Mutating a minibinder against an acyl-CoA thioester hydrolase

The target is an acyl-CoA thioester hydrolase from Eubacteriales, or possibly one domain of it.

Target sequence: MQTKTHIDVRYPDCDRMGIVHHAVYPVWYEMARMDFFKELGFSYAEMNSIGVNPAMVDLHLQYKASSTYPQSLYILTRMGEHAPKKLELFYELYDLGGGDPINTARSFHIWTGPDNKSYSLAENLPNIYQKIRQAAE

Starting minibinder: PERLRLTELRFYGNGSYKVALRILETNDELFVRVSPEGEAIAILHGVEYRAEFSADGRSVTVIRPDGSTETYVRQ

The two are predicted to dock like this:
Amino acid sequence: MQTKTHIDVRYPDCDRMGIVHHAVYPVWYEMARMDFFKELGFSYAEMNSIGVNPAMVDLHLQYKASSTYPQSLYILTRMGEHAPKKLELFYELYDLGGGDPINTARSFHIWTGPDNKSYSLAENLPNIYQKIRQAAE
Amino acid sequence: PERLRLTELRFYGNGSYKVALRILETNDELFVRVSPEGEAIAILHGVEYRAEFSADGRSVTVIRPDGSTETYVRQ
Repeated sequence: MQTKTHIDVRYPDCDRMGIVHHAVYPVWYEMARMDFFKELGFSYAEMNSIGVNPAMVDLHLQYKASSTYPQSLYILTRMGEHAPKKLELFYELYDLGGGDPINTARSFHIWTGPDNKSYSLAENLPNIYQKIRQAAE
Repeated sequence: PERLRLTELRFYGNGSYKVALRILETNDELFVRVSPEGEAIAILHGVEYRAEFSADGRSVTVIRPDGSTETYVRQ
């Protein structure tokens, strides 16, 4: 499964030189991750309601080119490695016209439950874990 | 001052992070790791130095053992 998230660069995202600040990209990737889980059928709203979270352990970004205002972009998000307690996601950011990625990233998550400890989706939410396995194929 | 291009950023869940930067004038890599408490260590040519980011994150100052400094500015 791969999801596509549309991003319109906002004027406040940019510094005085008109370049999108590097700290904005993690926020865009969070939006993309929310879209990914919505499409999967396990939205962040559902996660919050039961106290389950994909707690971020690691986020690694590669900055390949600048983004500016105005500009329309999109993020392609796909699953990487997964396990009952772990999740990896990949992100690629493109100009709407295509070309080489402007930015790429990967994130690693550990599922946490209501007690804020590691949480097995396979044991506790087997239907959701099956959706993750199918999305990774 | 010599100029930097940000190439990589890595965040860890404990609040620490690492930054990779390219020094445009020399094409050298400058790595900076930042602890959860905000302490910064720069790595240049494999050697560790104390470092300080400016408040806006646009510059980094490398502090040598003799107390001399060198400041780099991001594009």

Nothing here is measured in a lab: the structures and the effect of every mutation are computed predictions.

The binder lays its first strand alongside a strand of the target. Backbone hydrogen bonds join binder Thr7, Leu9, Phe11 and the loop residue Gly13 to target Tyr63, Leu61, Leu59 and Val57, respectively. Side chains alternate along a strand, so binder Leu6, Leu9 and Phe11 meet a largely nonpolar target patch (His22, Pro26, Leu59, Leu61, Tyr63), while Glu8 and Arg10 face the target's polar Asp58, His60 and Gln62. From the binder's loops, Arg58 reaches target Asp15 and Arg74 reaches target His22.

Each step mutates the template, meaning the best binder design so far.

Step 1. Our model suggests that Glu8Gln severely hinders recognition of the target. Binder Glu8 hydrogen-bonds to target His60 and rests against Gln62, whereas the variant cannot be placed with confidence. Glutamine keeps the shape of glutamate, so the missing negative charge is the likely cause.

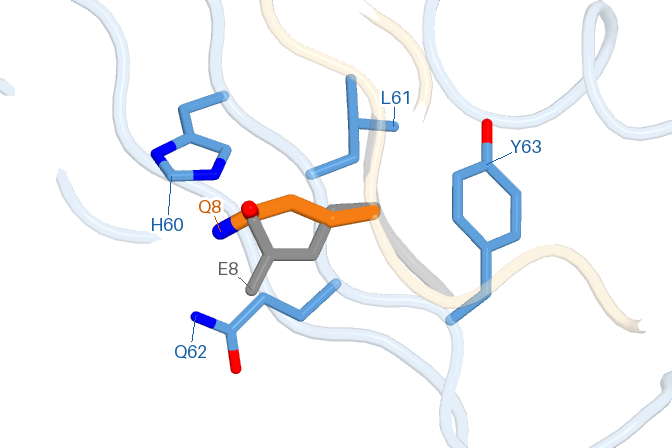
Glu8Gln overlaid on the template's pose, with the old side chain gray, the new one orange, and target His60, Leu61, Gln62 and Tyr63 blue. These views use one predicted model apiece and draw its polar contacts as dashes; a bond that most other predictions lack is treated as absent in the text.

Step 2. Think of Glu8Gly as a large downgrade to predicted binding. Glycine has no side chain to offer target His60 or Gln62, and no reliable complex emerges. Its flexibility may also loosen the binder's first strand.

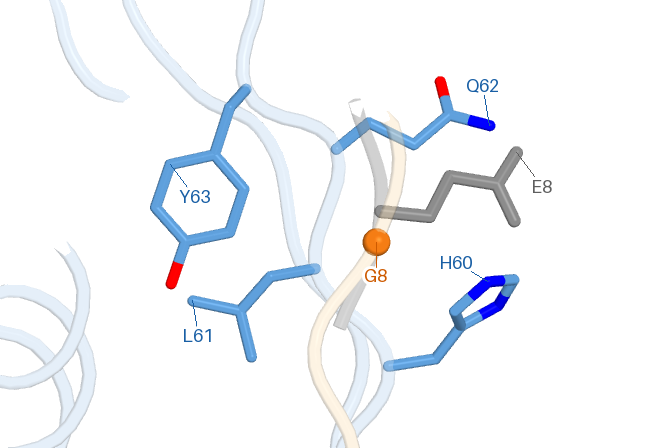
Glu8Gly beside target His60, Leu61, Gln62 and Tyr63.

Step 3. The computed outcome of Glu8Leu is a much less stable complex, with no trustworthy placement of the binder. Leucine sits comfortably in strands, but its side chain cannot hydrogen-bond to target His60. Bulk alone apparently does not replace the acid.

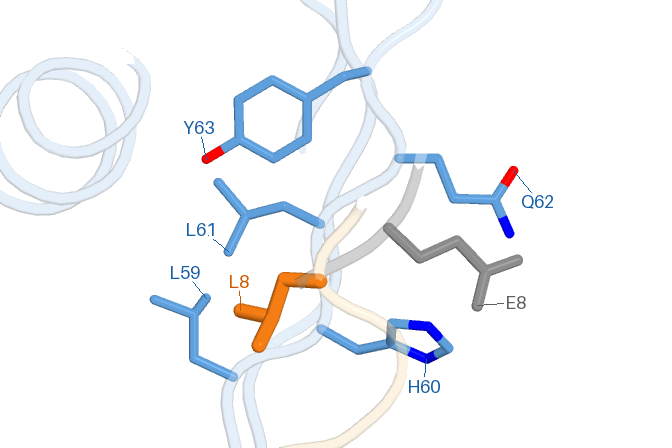
Glu8Leu overlaid on the template's pose, along target Leu59 to Tyr63.

Step 4. Taken alone, the Leu21Phe variant is predicted to bind more tightly than the template. Position 21 lies on the binder's second strand, and neither residue touches the target consistently. Elsewhere, binder Arg58 loses its salt bridge to target Asp15, and binder Arg10 and Arg74 stop packing against target Asp58 and His22, respectively. The contacts do not explain the gain. Phe21 joins the template.

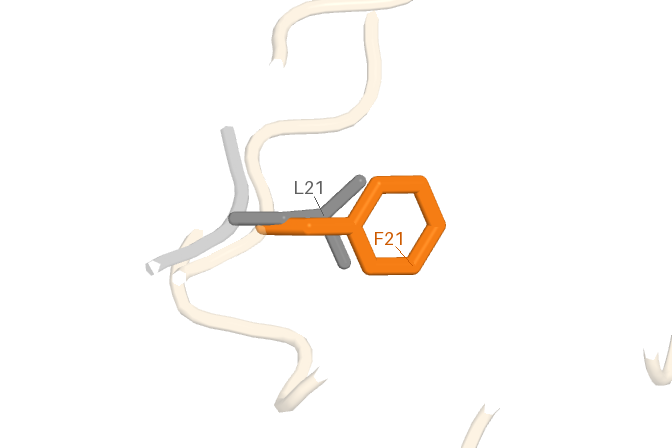
Leu21Phe, with no target residue near enough to draw.

Step 5. Our model suggests that Phe11Met enhances recognition of the target. The binder's ring lies against target Leu59 and Leu61, while methionine meets Pro26 instead and keeps the backbone bond to Leu59. Binder Leu9 also gains contact with target Leu61, and binder Tyr12 with target Asp58. A slimmer, flexible side chain may let the strand settle better. The template now carries Met11 and Phe21.

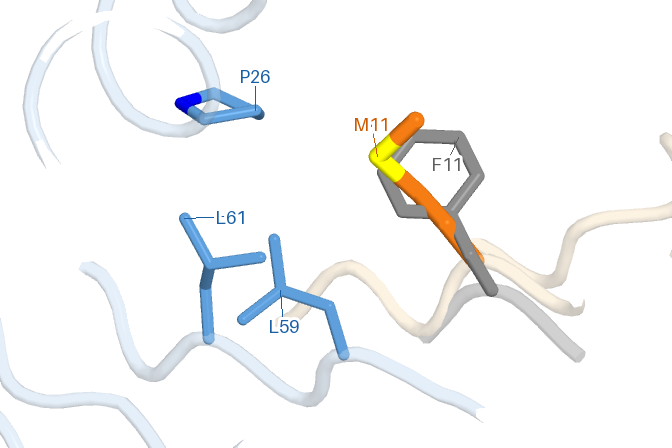
Phe11Met among target Pro26, Leu59 and Leu61.

Step 6. Think of Arg74Ile as roughly neutral for predicted binding. The binder's loop arginine hydrogen-bonds to target His22, and isoleucine finds no lasting contact in its place. That bond therefore seems to contribute little. The template keeps Arg74.

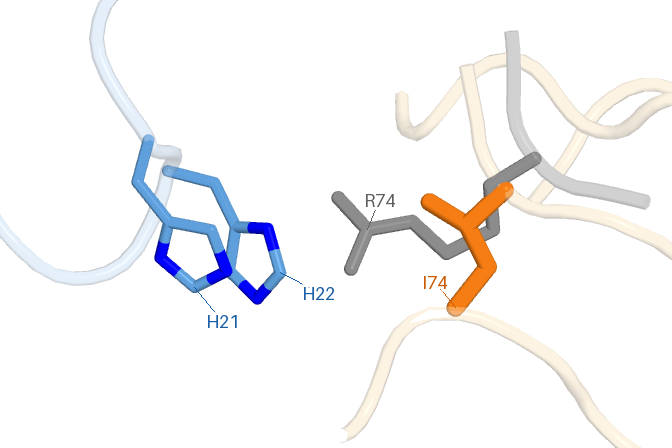
Arg74Ile near target His21 and His22.

Step 7. The modelled outcome of Gly13Leu/Arg58Val is a strongly destabilized complex. Binder Leu13 retains the backbone bond to target Val57 and adds packing there. Binder Arg58 only grazes target Arg16, and valine has no regular partner. These contacts do not account for the loss. The loop may need a backbone shape that favors glycine, but the two mutations are not tested separately.

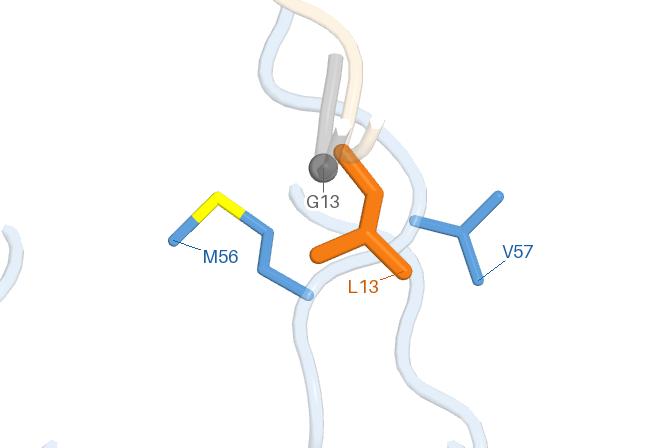
Gly13Leu next to target Met56 and Val57.

Step 8. The Arg10Lys/Tyr12Trp variant is expected to bind about as tightly as the template. Binder Arg10 forms a salt bridge with target Asp58 and touches His60, but lies near the target's positive Arg106. Lysine contacts Asp58 and His60 with neither charge interaction, so a lost attraction and a relieved repulsion may cancel. Binder Trp12 leans on target Asp58 as tyrosine does. Neither mutation is kept.

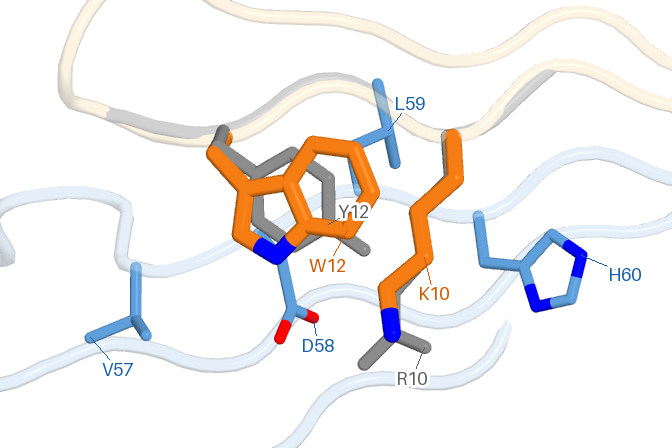
Arg10Lys/Tyr12Trp across from target Val57, Asp58, Leu59 and His60.

Step 9. Our model suggests that Met11Leu greatly hinders recognition of the target. Leucine preserves both the contact with target Pro26 and the backbone bond to Leu59, yet binder Glu8 loses its hydrogen bond to target His60. Perhaps the branched side chain shifts the strand enough to disturb a bond several residues away.

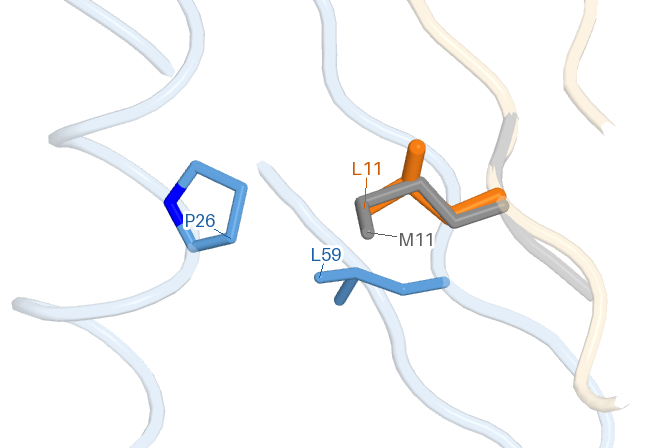
Met11Leu with target Pro26 and Leu59.

Step 10. Think of Leu9Met as a neutral mutation for modelled binding. Like binder Leu9, methionine bonds to the backbone of target Leu61 and nestles against Leu61 and Tyr63. It also reaches target His22, without evident benefit. Either nonpolar chain seems to suit this patch, and Leu9 stays.

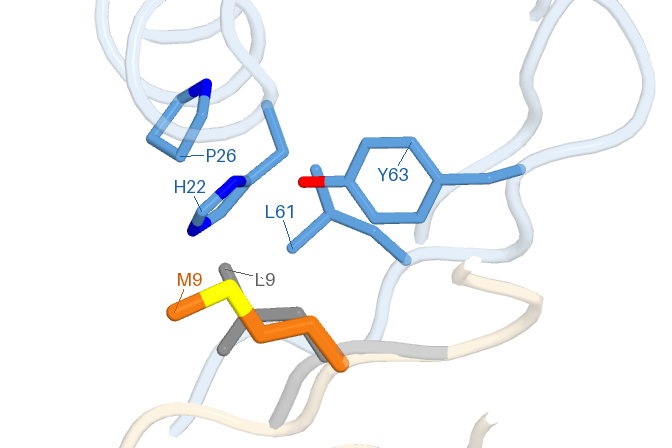
Leu9Met among target His22, Pro26, Leu61 and Tyr63.

Step 11. The predicted outcome of Arg58Lys is a complex of essentially unchanged stability. In the template this binder loop residue merely brushes target Arg16, and lysine makes no persistent contact. There is probably little to lose here, and the template is unchanged.

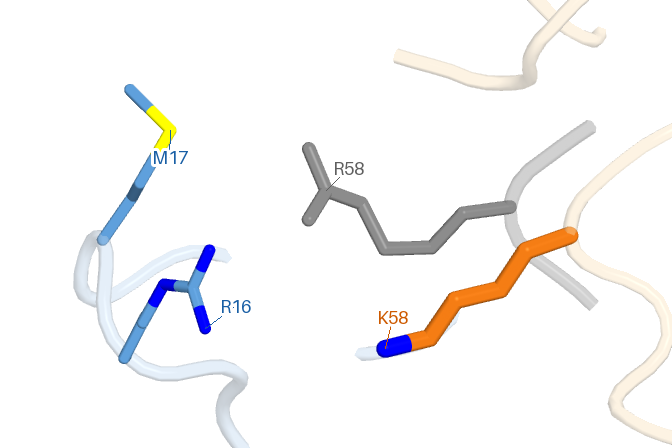
Arg58Lys near target Arg16 and Met17.

Step 12. Taken alone, the Leu9Ile variant is predicted to bind less tightly than the template. Isoleucine keeps the backbone bond to target Leu61 and touches His22 and Tyr63, but no longer packs against Leu61. Leucine and methionine both do, which suggests that branching next to the backbone puts the bulk in a less useful place.

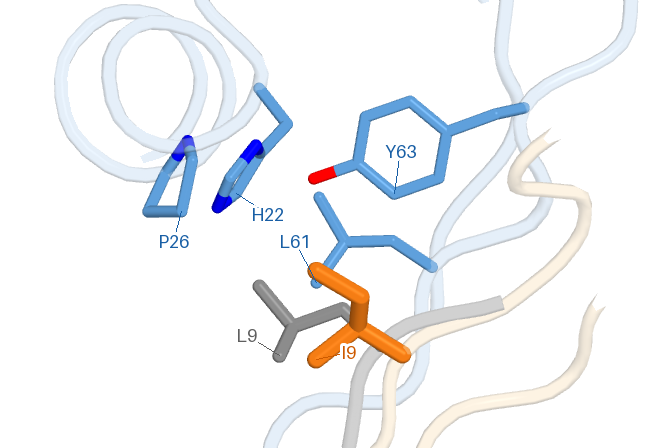
Leu9Ile facing target His22, Pro26, Leu61 and Tyr63.

Step 13. Our model suggests that Glu8Leu, now combined with Met11 and Phe21, again badly hinders recognition. The side chain that bonds to target His60 is gone, and the binder's position becomes uncertain. Gains elsewhere evidently do not make the glutamate dispensable.

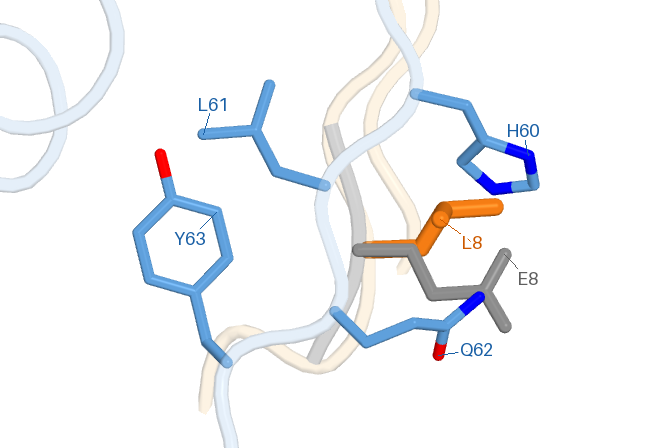
Glu8Leu overlaid on the current template's pose, beside target His60 to Tyr63.

Step 14. Think of Met11Glu as a major downgrade to predicted binding. Binder Met11 rests on target Pro26, while the variant yields no dependable arrangement. A carboxylate in these nonpolar surroundings would probably shed water without gaining a compensating partner.

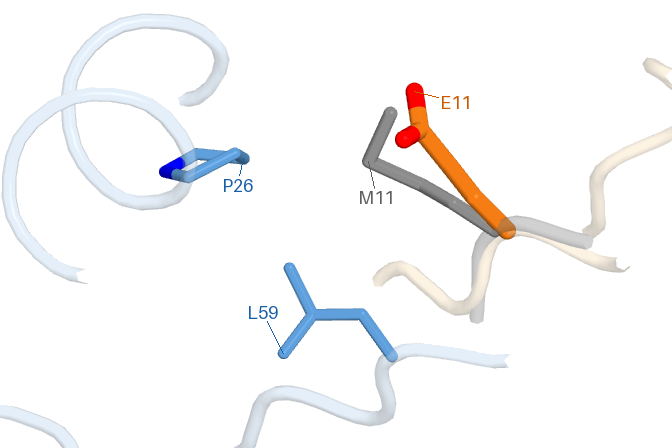
Met11Glu overlaid on the template's pose, near target Pro26 and Leu59.

Step 15. The computed outcome of Leu9Arg is a far less stable complex. Binder Leu9 fits against target Leu61 and Tyr63, and with arginine no convincing binding mode appears. A long, charged side chain likely suits neither the space nor its hydrophobic character.

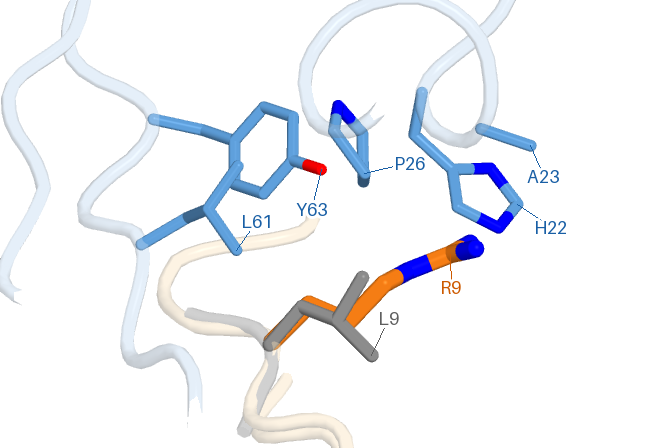
Leu9Arg overlaid on the template's pose, among target His22, Pro26, Leu61 and Tyr63.

Step 16. The Arg10Lys/Tyr12Ile variant is expected to bind far less tightly than the template. Both original binder residues engage target Asp58, but the variant is too uncertainly placed to read its contacts. Since Lys10 is tolerated alongside Trp12 in step 8, suspicion falls on Ile12, which may lack the broad face an aromatic ring offers.

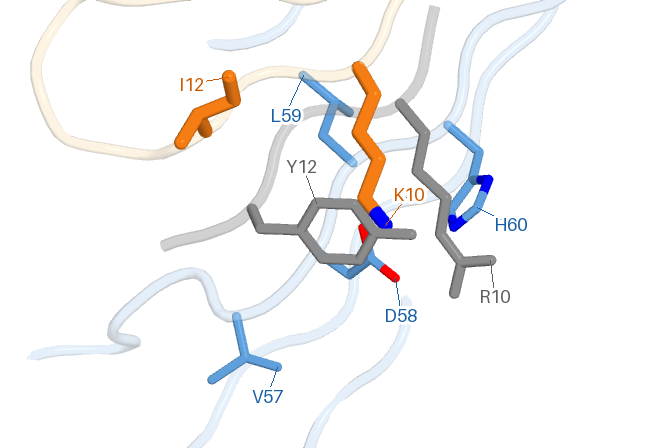
Arg10Lys/Tyr12Ile across from target Val57, Asp58, Leu59 and His60.

Step 17. Our model suggests that Tyr12Glu hinders recognition of the target. The binder's ring against target Asp58 gives way to a negative charge close to that same acid. Repulsion and lost packing plausibly both contribute.

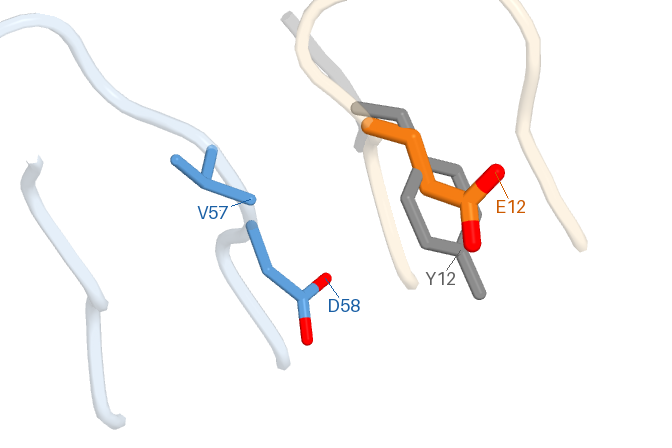
Tyr12Glu beside target Val57 and Asp58.

Step 18. Think of Leu6Ala/Arg74Ile as a large upgrade to predicted binding. On the binder's first strand, Ala6 still touches target His22 and Tyr63, while binder Ile74 packs against His22 in place of arginine's hydrogen bond. Binder Glu8, Leu9 and Phe21 gain packing with target His60, Pro26 and His22, respectively. Arg74Ile alone is neutral in step 6, so the gain appears to need Ala6, either by itself or together with Ile74. A smaller residue may let its neighbors draw closer to the target. Both mutations are kept.

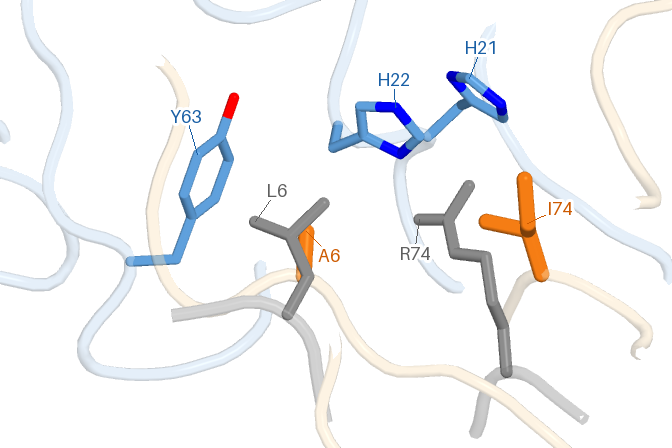
Leu6Ala/Arg74Ile around target His21, His22 and Tyr63.

The best design overall is Leu6Ala/Phe11Met/Leu21Phe/Arg74Ile. It ranks far above the start, and its interface is predicted with confidence.

Final sequence: PERLRATELRMYGNGSYKVAFRILETNDELFVRVSPEGEAIAILHGVEYRAEFSADGRSVTVIRPDGSTETYVIQ

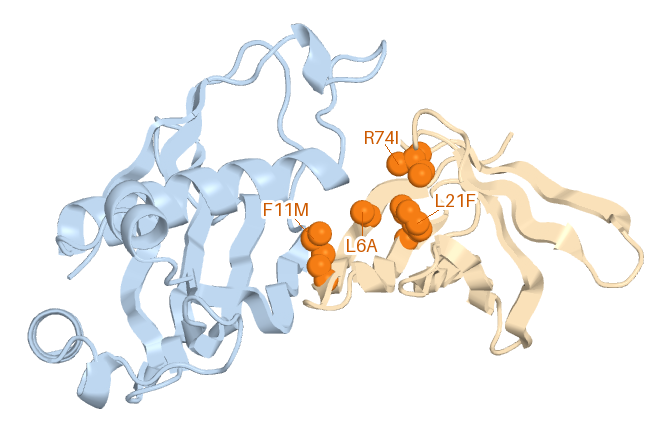
The whole final complex, with the target pale blue, the binder pale orange and side chains that differ from the start as orange spheres.

For this target, the predictions favor a binder strand paired through the backbone of positions 7, 9, 11 and 13 with target Val57 to Tyr63. On the polar side, they favor glutamate at binder position 8, opposite target His60, and an aromatic residue at 12, against target Asp58. Position 10 accepts arginine, or lysine when paired with Trp12.

On the nonpolar side, they favor leucine or methionine at binder position 9 and methionine at 11, covering target Pro26, Leu61 and Tyr63. Around target His22, the preferred combination is the binder's small Ala6 with Phe21 and Ile74. Binder Gly57 and Gln75 add contacts with target His21 and Ile19, though neither is varied.

The predictions argue against glutamine, glycine or leucine at binder position 8, isoleucine or arginine at 9, leucine or glutamate at 11, and glutamate at 12, as well as the pairs Arg10Lys/Tyr12Ile and Gly13Leu/Arg58Val. At the nonpolar patch, they favor keeping charge out and matching shape closely, since even similar hydrophobic side chains fare differently.